The target is a GyrI-like domain-containing protein from Bacillaceae, with the sequence: MTHLKYEIKQIPAYRAMGLRGDISFQHIEAIADLIHTSITRVDELQYVVNKEVRLGLSYHLRPDGFTYYSVYEVQKSQPLLEGMVDIHVPEMTYFVTSHQGGSVEATYQQIMEWFKESEYIPLREEGITYFDELPIKHDIHHRTSNPNDPHFEIRIPITKP

The starting design was a minibinder of 63 residues: NKEETIKKLLTRIRIGADSIISLTNRLFFKKLSPDKKKKIIDSIEEDIEYIEVKIEKIKKLLE

Predicted structure:
């Protein structure tokens, strides 16, 4: 039986730059175009920390979809480029695991089962209404990942109640 | 202490409620086959059972 391997990790604040989309569940295919455009523009980022690592940041801020950032970490010297957005990710503690092939849905189901019995809960920022059981999902994608069998890191911000 | 335990159980009840909200939003806003809708209803039922277990534990602590 396969067990979900994980760690609890504090990750310092960082700045990232790229593209943002408000993705509707009825038009989920728009996410692929957003990702593609962010990838084709990565070479414009003169102060990118690592061009090989793309961050997919999901914020479940609406009942019928979510806000998605396809971004790259940048140094503070990076000027805001035309058509791009700037995001500051604060220092947080994360539940960290990976998707290592197979069904992404199955991976997230295992994550939810872990949370149901854990002393940790998914982080919810004060004053913000969220519309998913995992309100914030950060996916870490390496350029060398096999697109036919994707592997990526999953970071879920957490707190103790 | 009982107060700390109850707070943790209340937090778990909130997690179950958030899951139910998410699942109903999928029923409201996604195009889903009848089979997928049935699976979502089953998942809501599981969330209800999860919440009921936590409520029962709180009741025992308040006796």

The site had two main parts. At one end, a target helix carrying Phe115 and Lys116 ran into a loop containing Ser118 to Arg124, with Pro161 nearby. At the other lay target loops bearing Phe25, Gln26, Pro63, Asp64, Asp132 and Glu133. The binder's first helix spanned both parts, while its second helix met target Lys116 through Asp47 and Tyr50. All structures and binding outcomes described here came from computational prediction, not from measurement.

Trial 1 combined Thr11Ala and Arg12Lys in the binder's first helix. Thr11 had rested against target Ile121 and Pro161, and Arg12 had hydrogen-bonded to the backbone of target Phe115, Ser118 and Tyr120. Predicted affinity increased, and the pair became the running best. Ala11 kept only the Pro161 contact, while Lys12 preserved the hydrogen bonds and also lay against target Lys116. Binder Asp18 gained contact with target Glu133. Lysine's ammonium group probably suited the backbone carbonyls where the target helix ends, though neither change could be credited alone.

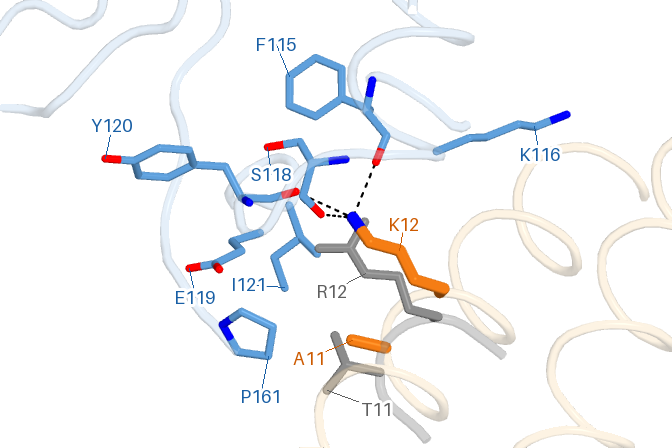
Arg12Lys and Thr11Ala near target Phe115, Ser118, Tyr120 and Pro161, with old side chains in gray, new ones in orange and target residues in blue. Dashes in these pictures mark polar contacts in a single prediction; the text goes by what most predictions agree on, which may be fewer bonds.

Trial 2 made the change Tyr50Asp in the second helix, where the tyrosine had lain against target Lys116 and hydrogen-bonded to its backbone. Predicted binding was far weaker, and the change was dropped. The variant could not be placed on the target with confidence. Although aspartate can pair with lysine, it probably could not replace the broad surface of a ring.

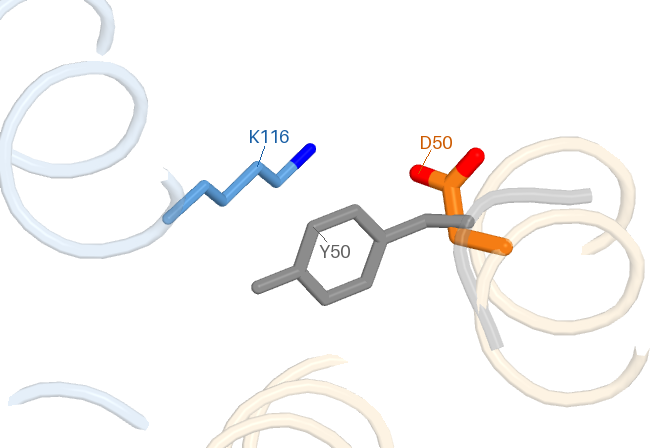
Tyr50Asp beside target Lys116.

Trial 3 paired Lys12Ser with Asp18Ser. Lys12 had supplied the hydrogen bonds to the target backbone, and Asp18 had formed a salt bridge with target Arg124 and touched Glu133. The predicted effect was negative, so neither was kept. No reliable binding arrangement emerged. Serine is short and uncharged, and either substitution could have removed an important polar attachment.

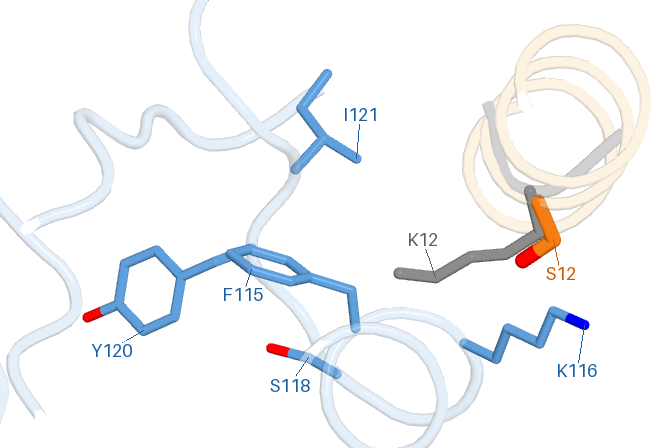
Lys12Ser with target Phe115, Lys116, Ser118 and Tyr120.

Trial 4 tested Lys7Met, early in the first helix, where the lysine had only grazed target Pro161. Predicted affinity decreased, and Lys7 stayed. Methionine made no persistent contact with the target. The contacts did not explain the loss, although removing a positive charge may have mattered.

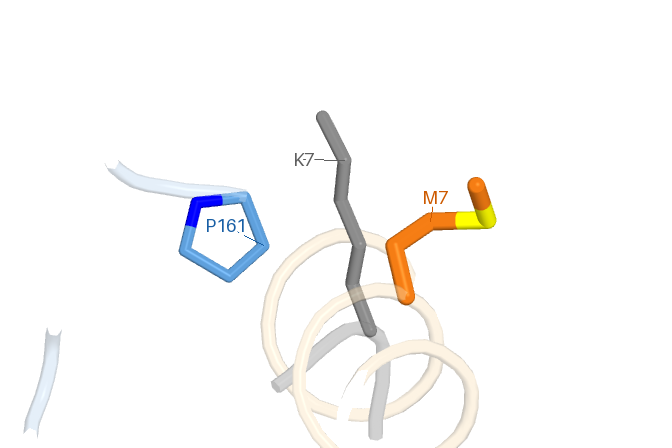
Lys7Met near target Pro161.

In trial 5, Lys12Gln altered only the residue that bonded to the backbone of target Phe115, Ser118 and Tyr120. The change was expected to reduce affinity and was set aside. Glutamine merely brushed target Lys116 and Ser118, and the hydrogen bonds disappeared. A neutral amide can donate such bonds, so the result suggested that this cluster of carbonyls needed the reach and positive charge shared by lysine and arginine.

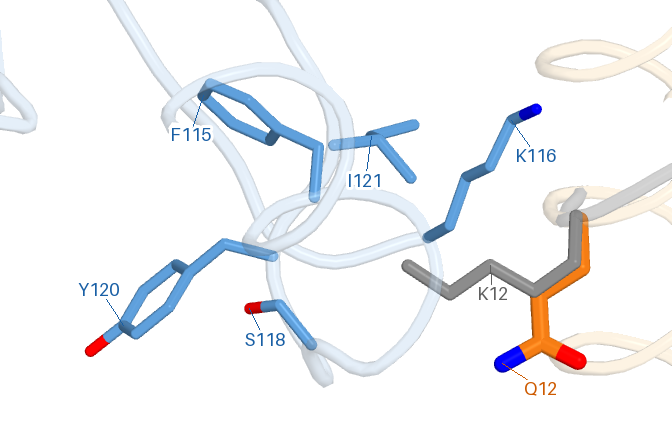
Lys12Gln with target Phe115, Lys116, Ser118 and Tyr120.

Trial 6 introduced Tyr50Leu, exchanging the ring that lay along target Lys116 for a branched hydrocarbon. Predicted affinity fell steeply, and the tyrosine was retained. The position of this variant on the target was uncertain. Hydrophobicity alone was apparently insufficient, perhaps because a flat aromatic face fits a lysine side chain better.

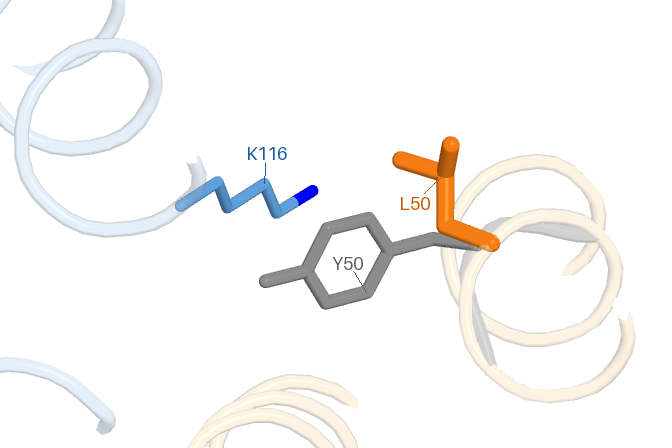
Tyr50Leu beside target Lys116, with the variant overlaid on the earlier design's pose.

Trial 7 made the change Ala11Arg, at a position where the alanine had touched target Pro161. Predicted binding was stronger, and Arg11 entered the running best. It too lay against Pro161, and binder Lys8 gained contact with target Glu119. The long, flexible side chain may have covered the proline while leaving its charged tip in water, but the benefit could also have come through Lys8.

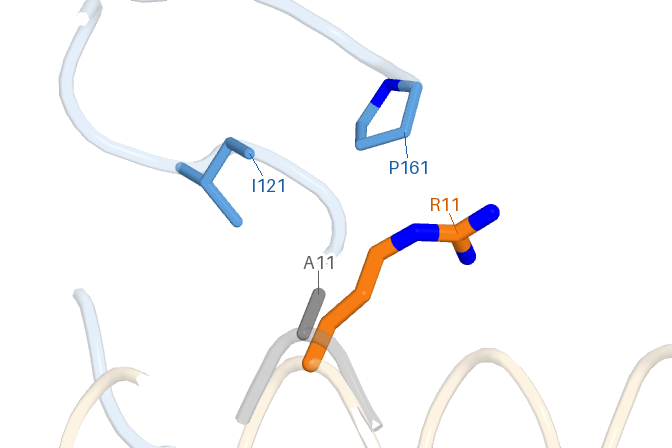
Ala11Arg with target Ile121 and Pro161.

Trial 8 combined Lys12Tyr and Ile15Thr, one helical turn apart. Lys12 had bonded to the backbone of target Phe115 and Ser118 and rested on Lys116, while Ile15 had made only glancing contact with target Met112, Phe115, Lys116 and Ile121. The predicted effect was strongly negative, and both were discarded. No dependable pose was obtained. Losing the charge at 12 was a likely cause, given the glutamine result, but a smaller, more polar residue at 15 may have contributed.

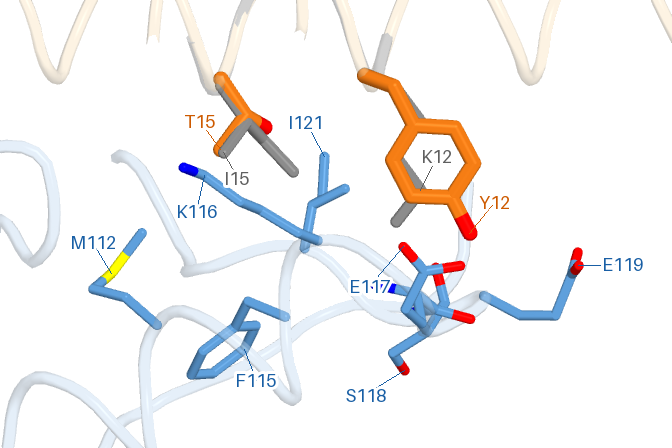
Lys12Tyr and Ile15Thr with target Met112, Phe115, Lys116, Ser118 and Ile121, the variant overlaid on the earlier design's pose.

In trial 9, Lys8Leu replaced a first-helix residue that had lain against target Glu119 and formed a salt bridge with it. Predicted affinity decreased, so the running best was unchanged. Leucine only skimmed target Ser118, Glu119 and Pro161. Elsewhere, binder Arg11 gained contact with target Ile121, and binder Ser22 lost its packing against target Asp132. A purely nonpolar side chain probably suited this polar edge poorly.

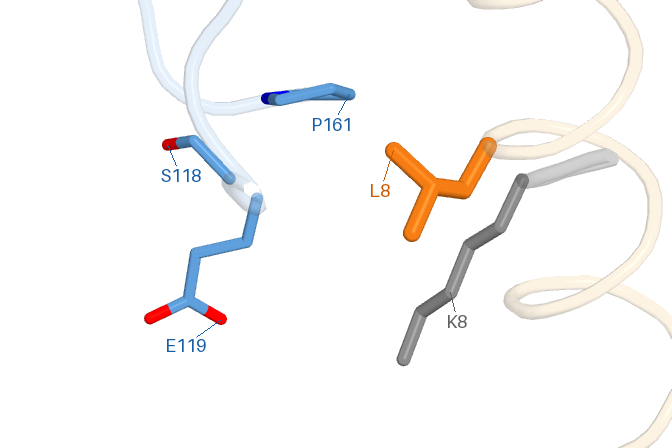
Lys8Leu with target Ser118, Glu119 and Pro161.

Trial 10 tried Lys8Arg, offering target Glu119 a different positive partner in place of the lysine. Predicted binding was about the same, and Lys8 remained. Arginine formed no lasting contact with the target, which suggested that the salt bridge itself was dispensable.

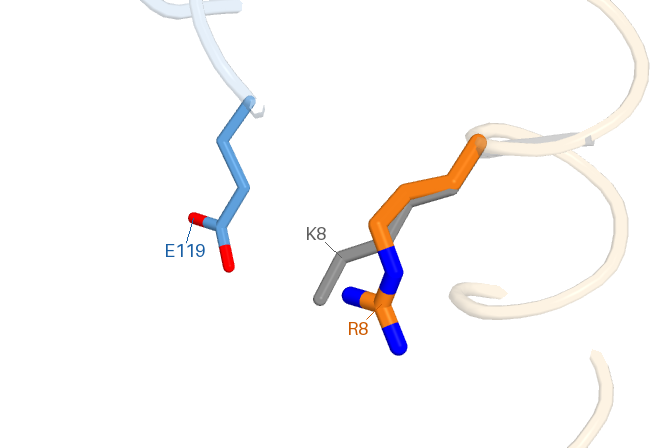
Lys8Arg near target Glu119.

Trial 11 made the change Lys31His in the loop between the binder's helices. The lysine had lain against target Gln26 and hydrogen-bonded to its backbone. The predicted effect was negative, and the change was not adopted. Histidine held no steady contact, and binder Lys8 also lost its packing on target Glu119. The shorter, stiffer side chain probably could not reach the Gln26 backbone.

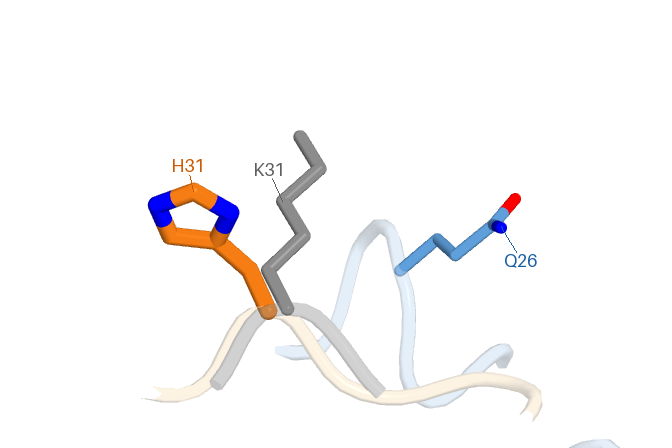
Lys31His near target Gln26.

Trial 12 brought together Lys8His and Arg11Phe. Lys8 had paired with target Glu119, and Arg11 had rested on target Pro161. The pair was expected to reduce affinity greatly and was rejected. The variant had no convincing placement on the target. A rigid phenyl ring may have fitted poorly beside Pro161, and two positive charges were lost at once, but this trial could not separate the changes.

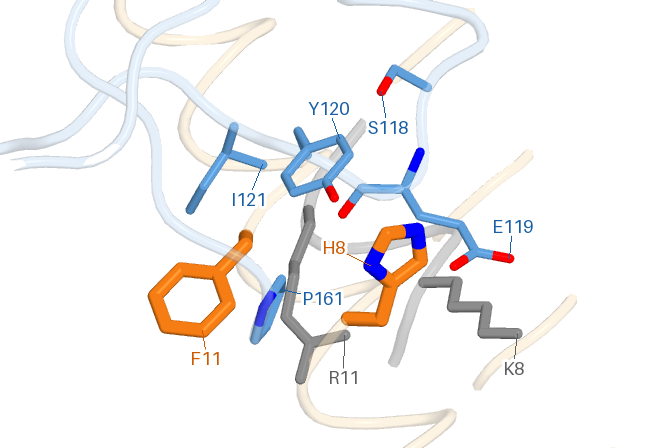
Lys8His and Arg11Phe with target Ser118, Glu119, Ile121 and Pro161.

Trial 13 tested Phe29Ala at the end of the first helix, where the ring had nestled against target Phe25, Pro63 and Asp64. Predicted binding was much weaker, and Phe29 stayed. The docking of this variant was unresolved. A methyl group could cover little of the target's proline and phenylalanine, so the change probably removed the main hydrophobic anchor at this end of the site.

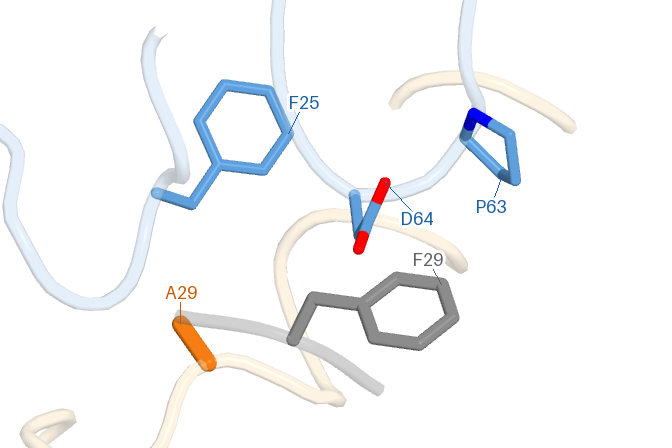
Phe29Ala with target Phe25, Pro63 and Asp64, the variant overlaid on the earlier design's pose.

Trial 14 combined Ser22Ala in the first helix with Lys30Ser in the loop. Ser22 had hydrogen-bonded to target Asp132 and Glu133, and Lys30 had lain against target Phe25. Predicted affinity increased, and both changes joined the running best. Ala22 sat against Asp132 without the hydrogen bonds, and Ser30 only brushed Phe25. Binder Arg26 now rested on target Phe25, although it also approached the like charge of target Lys137. Binder Lys36 gained a salt bridge with target Glu105, while Lys8 lost its packing on target Glu119. Alanine may have stabilized the helix, or the shorter residue at 30 may have made room for Arg26; their shares could not be told apart.

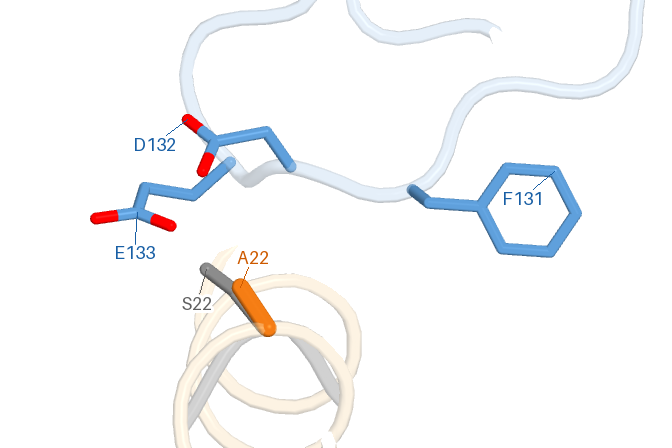
Ser22Ala with target Phe131, Asp132 and Glu133.

Trial 15 applied Lys8His alone, in a design where the lysine only grazed target Glu119. The predicted effect was positive, and His8 was carried forward. It lightly touched target Ser118 and Glu119, and the salt bridge from binder Lys36 to target Glu105 disappeared. These contacts did not account for the gain. The result did point toward Arg11Phe as the problem in trial 12, although the surrounding sequence had changed since then.

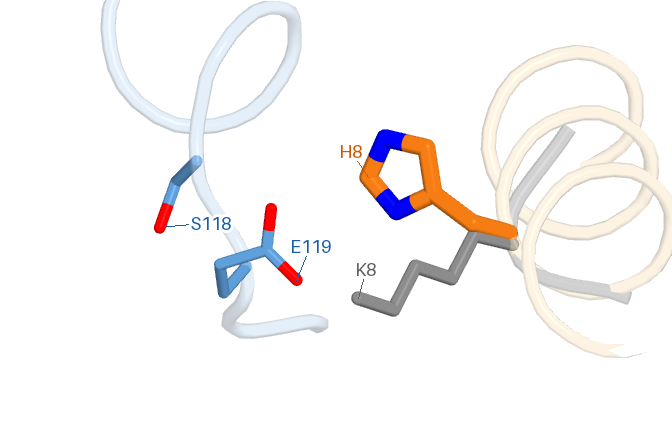
Lys8His with target Ser118 and Glu119.

In trial 16, Phe29Tyr added a hydroxyl to the ring that contacted target Phe25, Pro63 and Asp64. Predicted affinity was essentially unchanged, so phenylalanine was kept. Tyrosine retained Pro63 and Asp64 but no longer packed against Phe25. Together with the alanine result, this suggested that a large ring over Pro63 mattered and that the hydroxyl offered no net benefit.

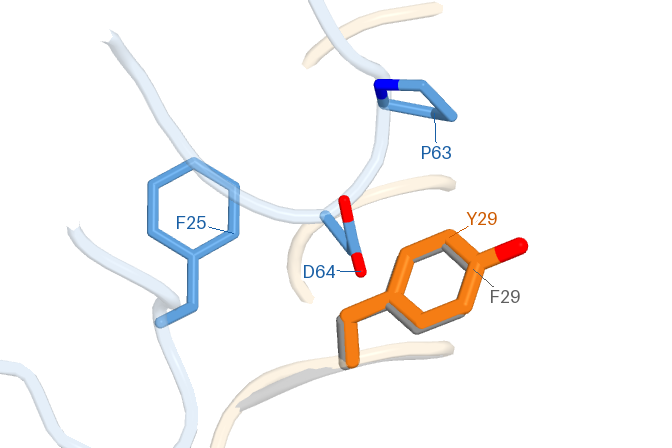
Phe29Tyr with target Phe25, Pro63 and Asp64.

Trial 17 made the change Tyr50Phe, removing the hydroxyl from the residue that lay on target Lys116 and bonded to its backbone. The predicted effect was neutral, and Tyr50 remained. Phenylalanine kept the packing without the hydrogen bond, and binder Lys36 again paired with target Glu105. Since aspartate and leucine had both fared badly here, the aromatic ring appeared to be the important feature.

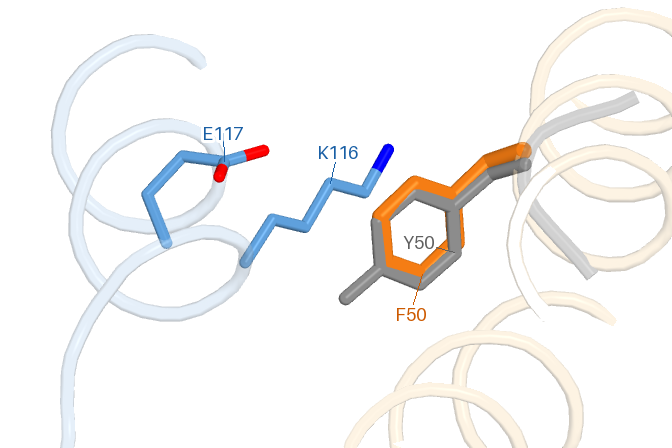
Tyr50Phe with target Lys116 and Glu117.

Trial 18 tested Lys7Arg, at a position that by then had no regular contact with the target. Predicted binding hardly moved, and the change was not taken up. Arginine also stayed clear of the target, while the bridge between binder Lys36 and target Glu105 appeared once more. Tolerance of arginine but not methionine was consistent with a preference for positive charge, though no direct contact explained it.

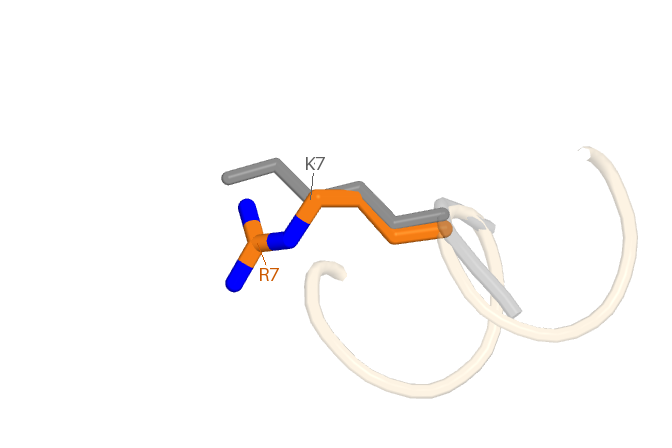
Lys7Arg, with no target residue close enough to be drawn.

Trial 19 introduced Ile15Leu in the first helix. The isoleucine had sat loosely among target Met112, Phe115, Lys116, Ile121, Pro122 and Glu133. The change was expected to enhance affinity and became part of the running best. Leucine packed against Met112, Phe115, Lys116 and Pro122. Because it branches one carbon farther from the backbone, it probably reached into this largely hydrophobic patch better than isoleucine did.

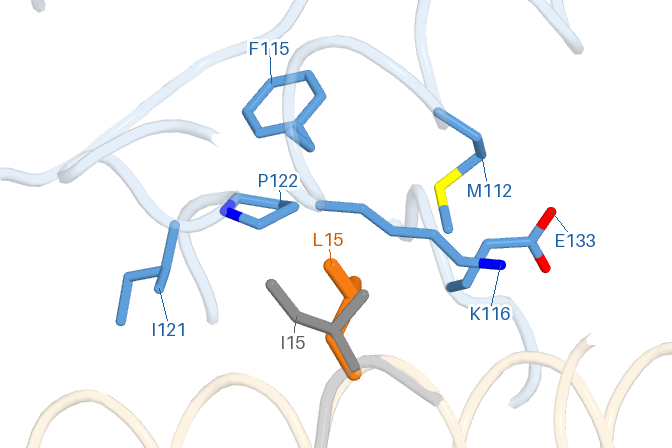
Ile15Leu with target Met112, Phe115, Lys116, Ile121 and Pro122.

That design was the best overall, with a confidently modelled interface and much stronger predicted binding than the start. It carried Lys8His, Thr11Arg, Arg12Lys, Ile15Leu, Ser22Ala and Lys30Ser, giving the sequence: NKEETIKHLLRKIRLGADSIIALTNRLFFSKLSPDKKKKIIDSIEEDIEYIEVKIEKIKKLLE

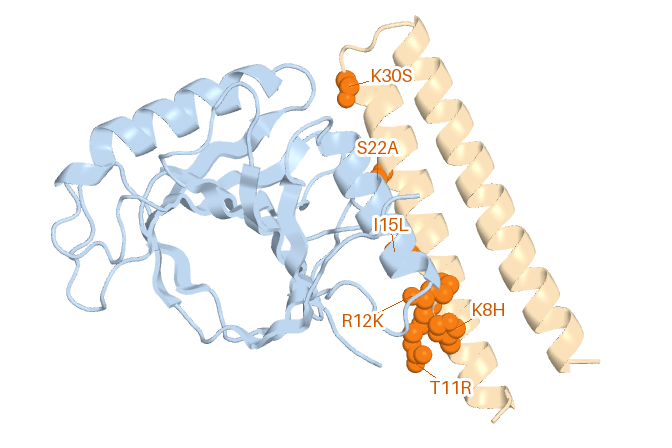
The whole final complex, with the target in pale blue, the binder in pale orange and the side chains that differ from the start as orange spheres.

For this target, the predictions favored a long helix held at both ends of the site and supported by a second helix. Binder position 12 called for a long, positive side chain directed at the backbone of target Phe115, Ser118 and Tyr120. Position 15 did best with leucine against target Met112, Phe115, Lys116 and Pro122. Positions 29 and 50 needed aromatic rings, the former over target Pro63 and Asp64 and the latter along target Lys116, with phenylalanine and tyrosine about equal at both.

Around these anchors, the predictions favored binder Arg11 against target Pro161, Lys31 reaching target Gln26, histidine at 8, a positive residue at 7, and the small residues Ala22 and Ser30, which were tested only as a pair. Salt bridges from binder Asp18, Arg26 and Asp47 to target Arg124, Asp132 and Lys116, respectively, were present in both the starting and final designs, but none was tested alone. The changes to avoid, according to the predictions, were a neutral residue at 12, loss of either aromatic ring, histidine at 31, nonpolar replacements at 7 or 8 and, less certainly, phenylalanine at 11.